Substitutions in a minibinder against an NlpC/P60 domain

This site asks a binder to satisfy two kinds of chemistry at once. Its strands and loops expose nonpolar side chains that favor burial, but among them lie acids, arginines and backbone groups that need partners when water is displaced. The target is an NlpC/P60 domain-containing protein from Bacteroidota, and the binder is a helical minibinder of 64 residues.

Target sequence: MAYAVCKVPVAPLRAEPAHKSEMISQLLFAEAALVLEEGKDFIKVQGVYDGYEGWCQRSQLAIIDNWANNTPAQTFTAEWINAITINNLPSKVPLGVPVLNGVNRQQLAAVLSIDYKEAATWNAAGAKPGADAIKERAMLFLNTPYLWGGRSVFGVDCSGFTQMVFRFFNIPLLRDAYLQATQGEVVGFLQEARCGDLAFFDNAEGRITHVGILLNDHEIIHASGNVRIDKIDNAGILNVETGLRTHQLRIIKRYF

Starting binder: MNFEEFELEMKSLDEERKGSIRYFELNKDPNSEKAVDLLIRVLKMVDQKFDDLIEQYKEDVKKQ

All structures and outcomes here come from computation, not from experiment. Each trial alters the template, meaning the best binder so far, which changes only when a variant surpasses it.

Trial 1 changes glutamate 16 to arginine. In the binder's first helix, Glu16 rests against the target's Asp233, acid beside acid. The predicted effect is strongly negative, and no reliable pose emerges. Charge complementarity alone is a poor guide here; arginine may be too long.

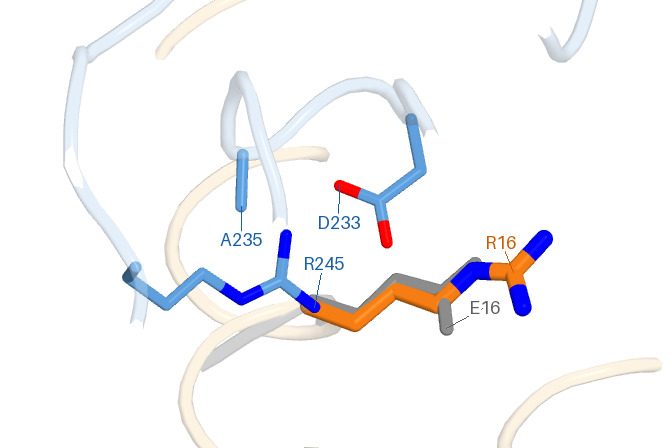
Glutamate 16 to arginine near target Asp233, Ala235 and Arg245, with the old side chain gray, the new one orange and target residues blue. Here and below, any dashes link polar atoms that lie close in one sampled model; the description keeps to bonds found in a majority of the models.

Trial 2 changes serine 20 to proline and asparagine 27 to histidine. Ser20 hydrogen-bonds to target Asn234, and Asn27 to both the backbone and side chain of target Arg250. Predicted affinity falls steeply. The variant cannot be placed with confidence, and either substitution could be responsible.

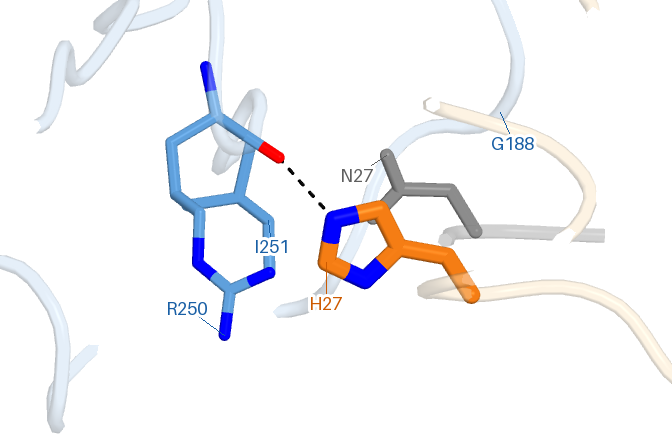
Asparagine 27 to histidine, with target Gly188, Arg250 and Ile251.

Trial 3 changes glutamate 16 to aspartate and glycine 19 to glutamine. Glu16 lies against target Asp233, while Gly19 only grazes target Asn234 and Ala235. The pair is far inferior by the score, with an uncertain pose. Glutamine may crowd a tight spot, though the two effects are not separated.

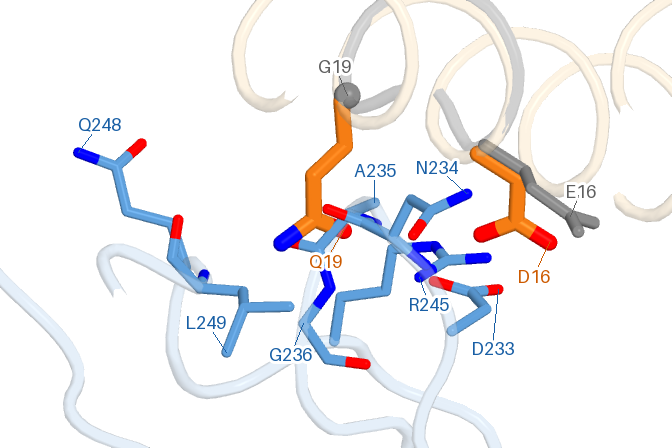
Glutamate 16 to aspartate and glycine 19 to glutamine, overlaid on the template's pose near target Asp233, Asn234 and Ala235.

Trial 4 changes glutamate 15 to proline and leucine 26 to tyrosine. Glu15 forms a salt bridge with target Arg245, and Leu26 leans on target Arg250. Predicted affinity falls sharply, leaving no dependable model of the complex. Proline removes the charge and can kink a helix, but tyrosine's bulk may also contribute.

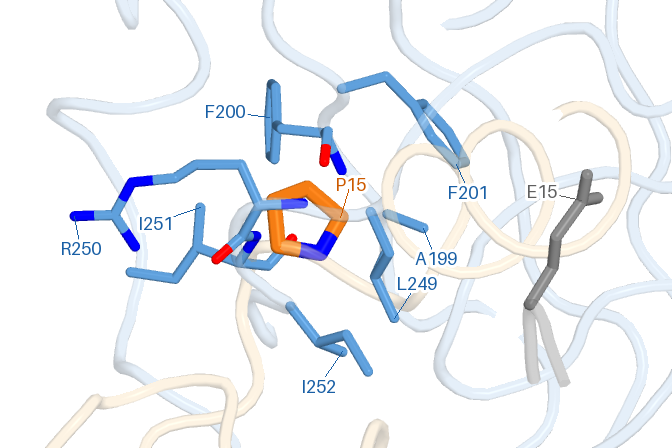
Glutamate 15 to proline, overlaid on the template's pose, with target Leu249, Arg250 and Ile251 among the residues drawn.

Trial 5 changes glutamate 16 to tyrosine, replacing the acid beside target Asp233 with a neutral ring. By the score, the variant is much inferior. Its placement is unresolved, and as with arginine, a large side chain seems to fit poorly.

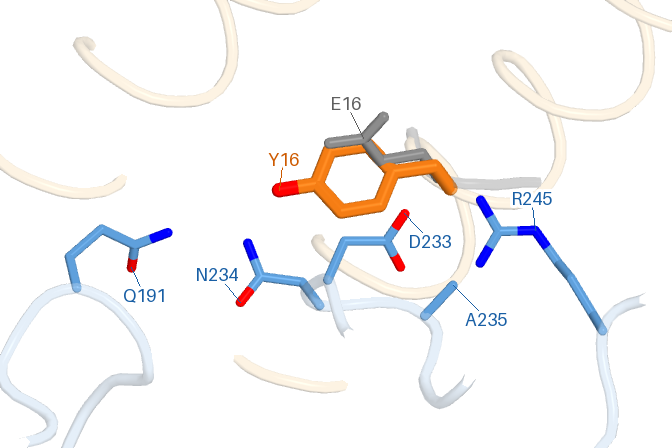
Glutamate 16 to tyrosine, overlaid on the template's pose near target Asp233, Asn234 and Arg245.

Trial 6 changes arginine 22 and leucine 26, both to phenylalanine. Arg22 forms a salt bridge with target Asp202, lies along Gln248 and hydrogen-bonds to the Leu249 backbone; Leu26 touches target Arg250. The predicted effect is heavily negative, without a trustworthy pose. Phenylalanine cannot make arginine's polar bonds, although the ring at 26 may share the cost.

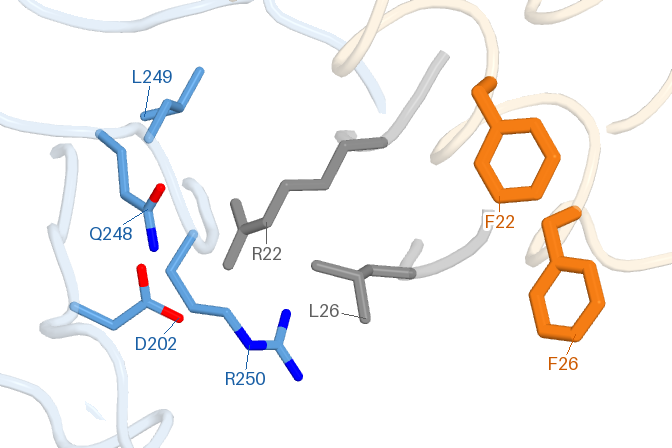
Arginine 22 and leucine 26 to phenylalanine, overlaid on the template's pose near target Asp202, Gln248, Leu249 and Arg250.

Trial 7 changes asparagine 27 to tryptophan, replacing the amide that hydrogen-bonds to target Arg250. Predicted affinity falls. Trp27 settles against target Gly188 and Phe189, but the hydrogen bonds disappear and the binder's Leu26 leaves Arg250. The added packing apparently does not repay those losses.

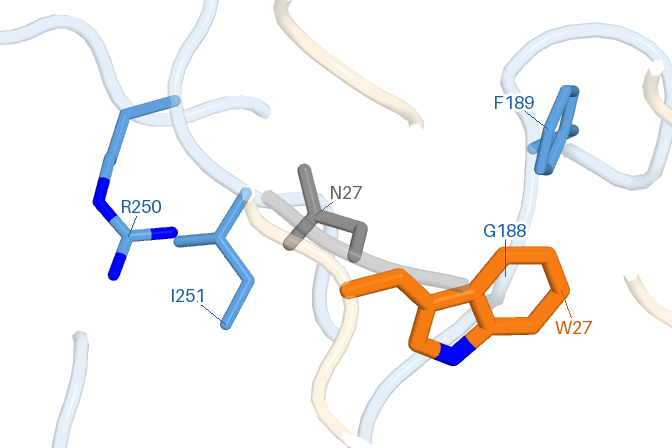
Asparagine 27 to tryptophan, with target Gly188, Phe189, Arg250 and Ile251.

Trial 8 changes serine 20 to asparagine. The serine touches and hydrogen-bonds to target Asn234. This variant is inferior by the score. Asn20 keeps both interactions, and the binder's Tyr23 also reaches Asn234, so the contacts do not explain the decline.

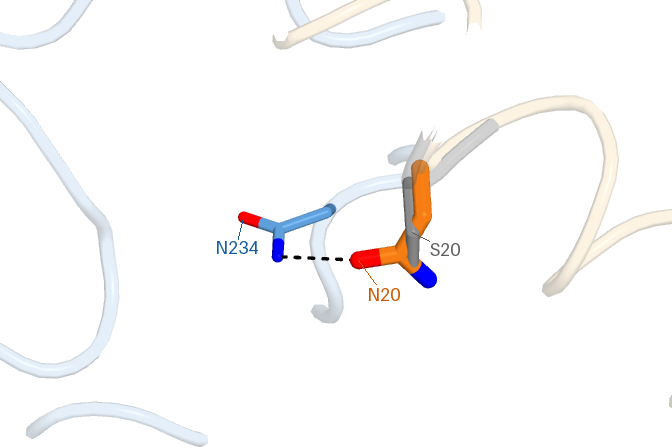
Serine 20 to asparagine, beside target Asn234.

Trial 9 changes serine 12 to valine. Ser12, in the first helix, hydrogen-bonds to target Arg245 through its backbone and side chain. Predicted affinity rises greatly, and the variant becomes the template. Val12 gives up those bonds and packs against target Leu238. Farther along, the binder's Tyr23 gains contact with target Gly188 and Ile251 and a hydrogen bond to the Val187 backbone. A nonpolar partner for Leu238 probably seats the helix better, outweighing losses that include the salt bridge from binder Lys34 to target Glu192.

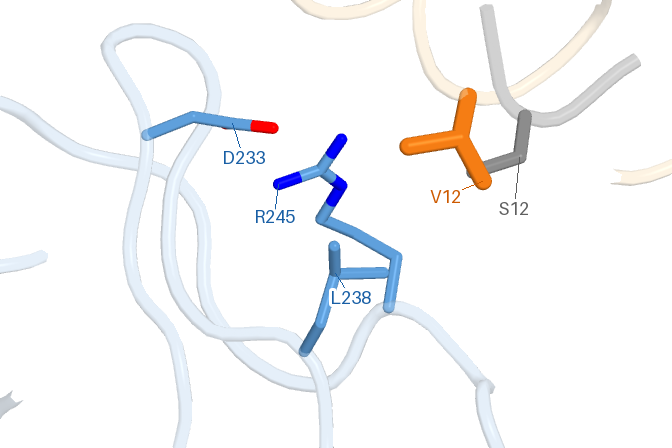
Serine 12 to valine, with target Asp233, Leu238 and Arg245.

Trial 10 changes glutamate 9 to lysine and lysine 28 to histidine. Glu9 has no lasting contact with the target, while Lys28, in the loop after the first helix, touches target Gly188. The predicted effect is positive, and both substitutions enter the template. His28 keeps that contact and hydrogen-bonds to the Gly188 backbone, which the binder's Tyr23 ceases to do. Lys9 stays clear of the target. The histidine offers the more visible explanation, but neither substitution is tested alone.

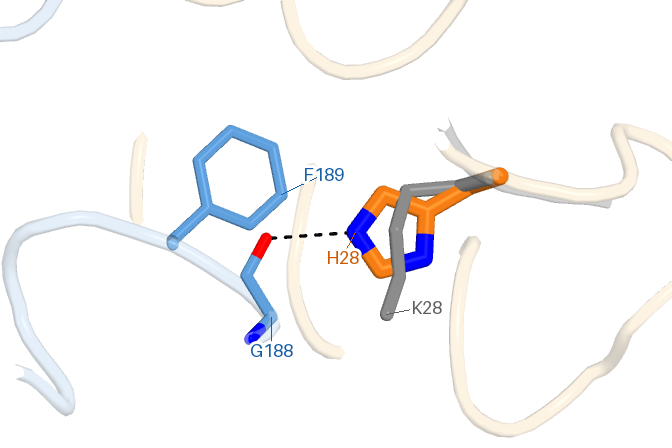
Lysine 28 to histidine, with target Gly188 and Phe189.

Trial 11 changes arginine 22 to glutamate, reversing the charge of the residue that engages target Asp202, Gln248 and Leu249. The result is inferior by the score. Glu22 finds no stable partner, and losing the salt bridge and backbone hydrogen bond is the likely cost.

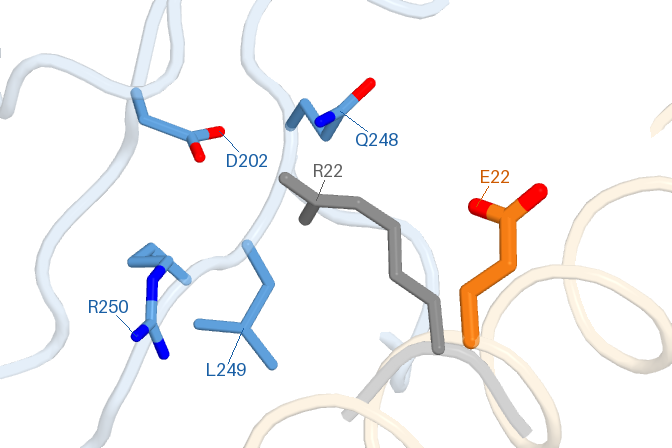
Arginine 22 to glutamate, with target Asp202, Gln248, Leu249 and Arg250.

Trial 12 changes arginine 22 to glycine, removing the side chain that reaches target Asp202. Predicted affinity falls. Gly22 makes no persistent contact, and the binder's Tyr23 and Leu26 lose some packing. Since glycine and glutamate both do worse, the absence of arginine's bonds explains more than charge repulsion does.

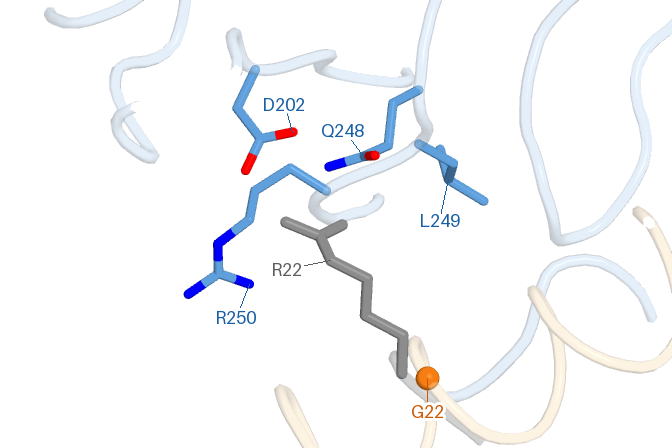
Arginine 22 to glycine, with target Asp202, Gln248, Leu249 and Arg250.

Trial 13 changes glycine 19 to tyrosine, where the binder just brushes target Asn234 and Ala235. The predicted effect is large and negative. Tyr19 packs against target Ala235 and Gln248 and hydrogen-bonds to the latter, but the binder's Arg22 loses Gln248, and Tyr23 loses target Gly188 and Ile252. The ring seems to act as a wedge, making its own contacts at its neighbors' expense.

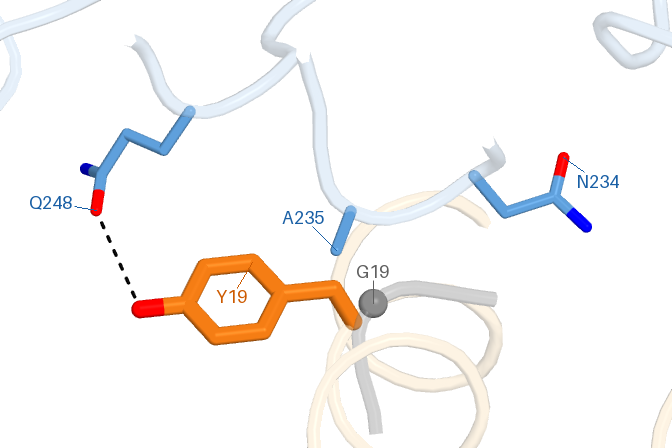
Glycine 19 to tyrosine, with target Asn234, Ala235 and Gln248.

Trial 14 changes serine 20 to proline alone, removing the hydroxyl beside target Asn234. Predicted affinity is essentially unchanged, so the template keeps serine. Pro20 still touches Asn234, and the binder's Glu16 now hydrogen-bonds to it, perhaps in compensation. This casts suspicion on His27 in trial 2, although the template then was different.

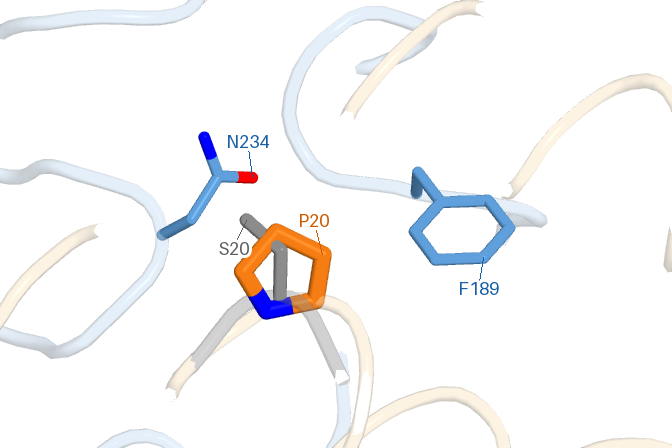
Serine 20 to proline, with target Phe189 and Asn234.

Trial 15 changes glutamate 15 to lysine and serine 20 to aspartate. Glu15 pairs with target Arg245, and Ser20 hydrogen-bonds to target Asn234. The variant is far inferior by the score. Asp20 preserves the hydrogen bond, but Lys15 lies against Arg245 with no salt bridge, and the binder's Val12 leaves target Leu238. Adjacent positive charges may displace this end of the helix, though a cost from Asp20 cannot be excluded.

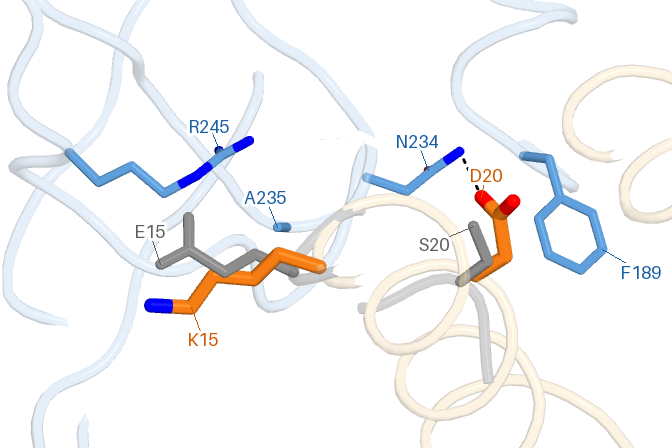
Glutamate 15 to lysine and serine 20 to aspartate, with target Phe189, Asn234, Ala235 and Arg245.

Trial 16 changes glutamate 16 and leucine 26, both to isoleucine. They rest on target Asp233 and Arg250, respectively. The predicted effect is negative. The isoleucines keep those partners, yet the binder's Val12 loses target Leu238 and Tyr23 loses target Gly188. Branching near the backbone may shift the helix, from either position.

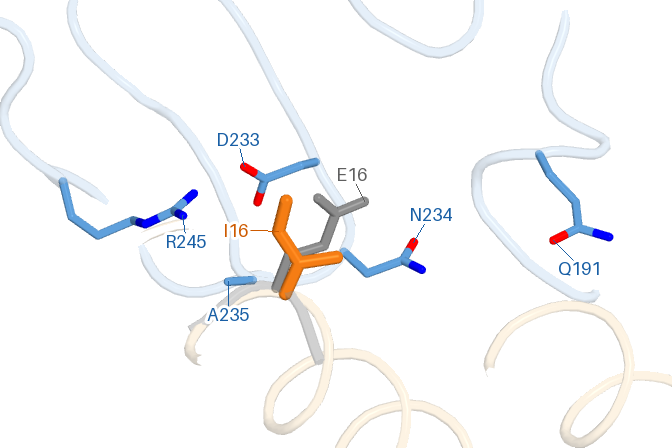
Glutamate 16 to isoleucine, with target Gln191, Asp233, Asn234, Ala235 and Arg245.

Trial 17 changes glutamate 16 to aspartate alone, shortening the acid next to target Asp233. Predicted affinity rises, and the substitution is kept. Asp16 remains near that like charge but hydrogen-bonds to the backbone and side chain of target Asn234, while the binder's Ser20 gives up its own bond there. The shorter reach probably positions the carboxylate well. This points toward Gln19 as the trouble in trial 3, albeit on an earlier template.

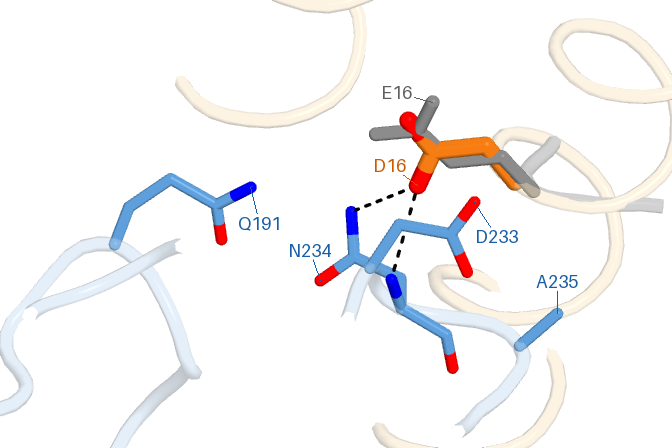
Glutamate 16 to aspartate, with target Gln191, Asp233, Asn234 and Ala235.

The best design is the variant from trial 17, carrying Lys9, Val12, Asp16 and His28. It is far superior to the starting binder by the score, and its interface is modelled with confidence.

Final binder: MNFEEFELKMKVLDEDRKGSIRYFELNHDPNSEKAVDLLIRVLKMVDQKFDDLIEQYKEDVKKQ

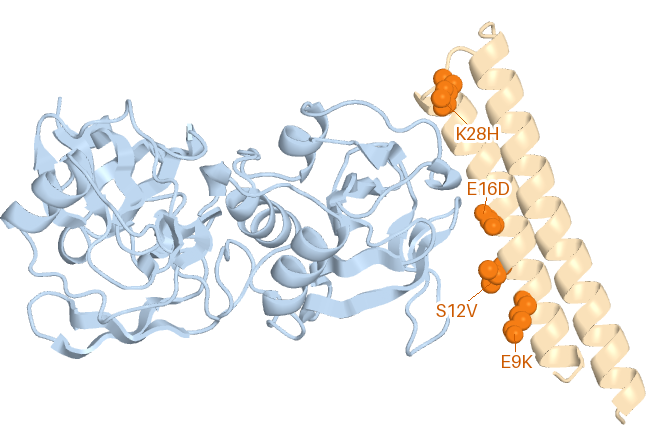
The whole final complex, with the target pale blue, the binder pale orange and side chains that differ from the start as orange spheres.

The predictions favor a first helix with a small nonpolar side chain at 12 for target Leu238, an acid at 15 for target Arg245, and a short acid at 16 for target Asn234. They favor glycine at 19, arginine at 22 for target Asp202 and the Leu249 backbone, and asparagine at 27 for target Arg250. Histidine at 28 suits the target's Gly188 backbone, though its benefit is seen only alongside Lys9. Position 20 accepts serine or proline better than asparagine.

The binder's Tyr23, never substituted, sits centrally against target Phe189 and the stretch from Leu249 to Ile252. Binder Phe24 and the second helix's Leu38, Leu39 and Val42 also cover Phe189. The predictions argue against bulky side chains at 16, 19 and 27, against removing Arg22 and, less certainly, against replacing Glu15 or Leu26. A new contact offers little when it dislodges the neighbors that already hold the helix in place.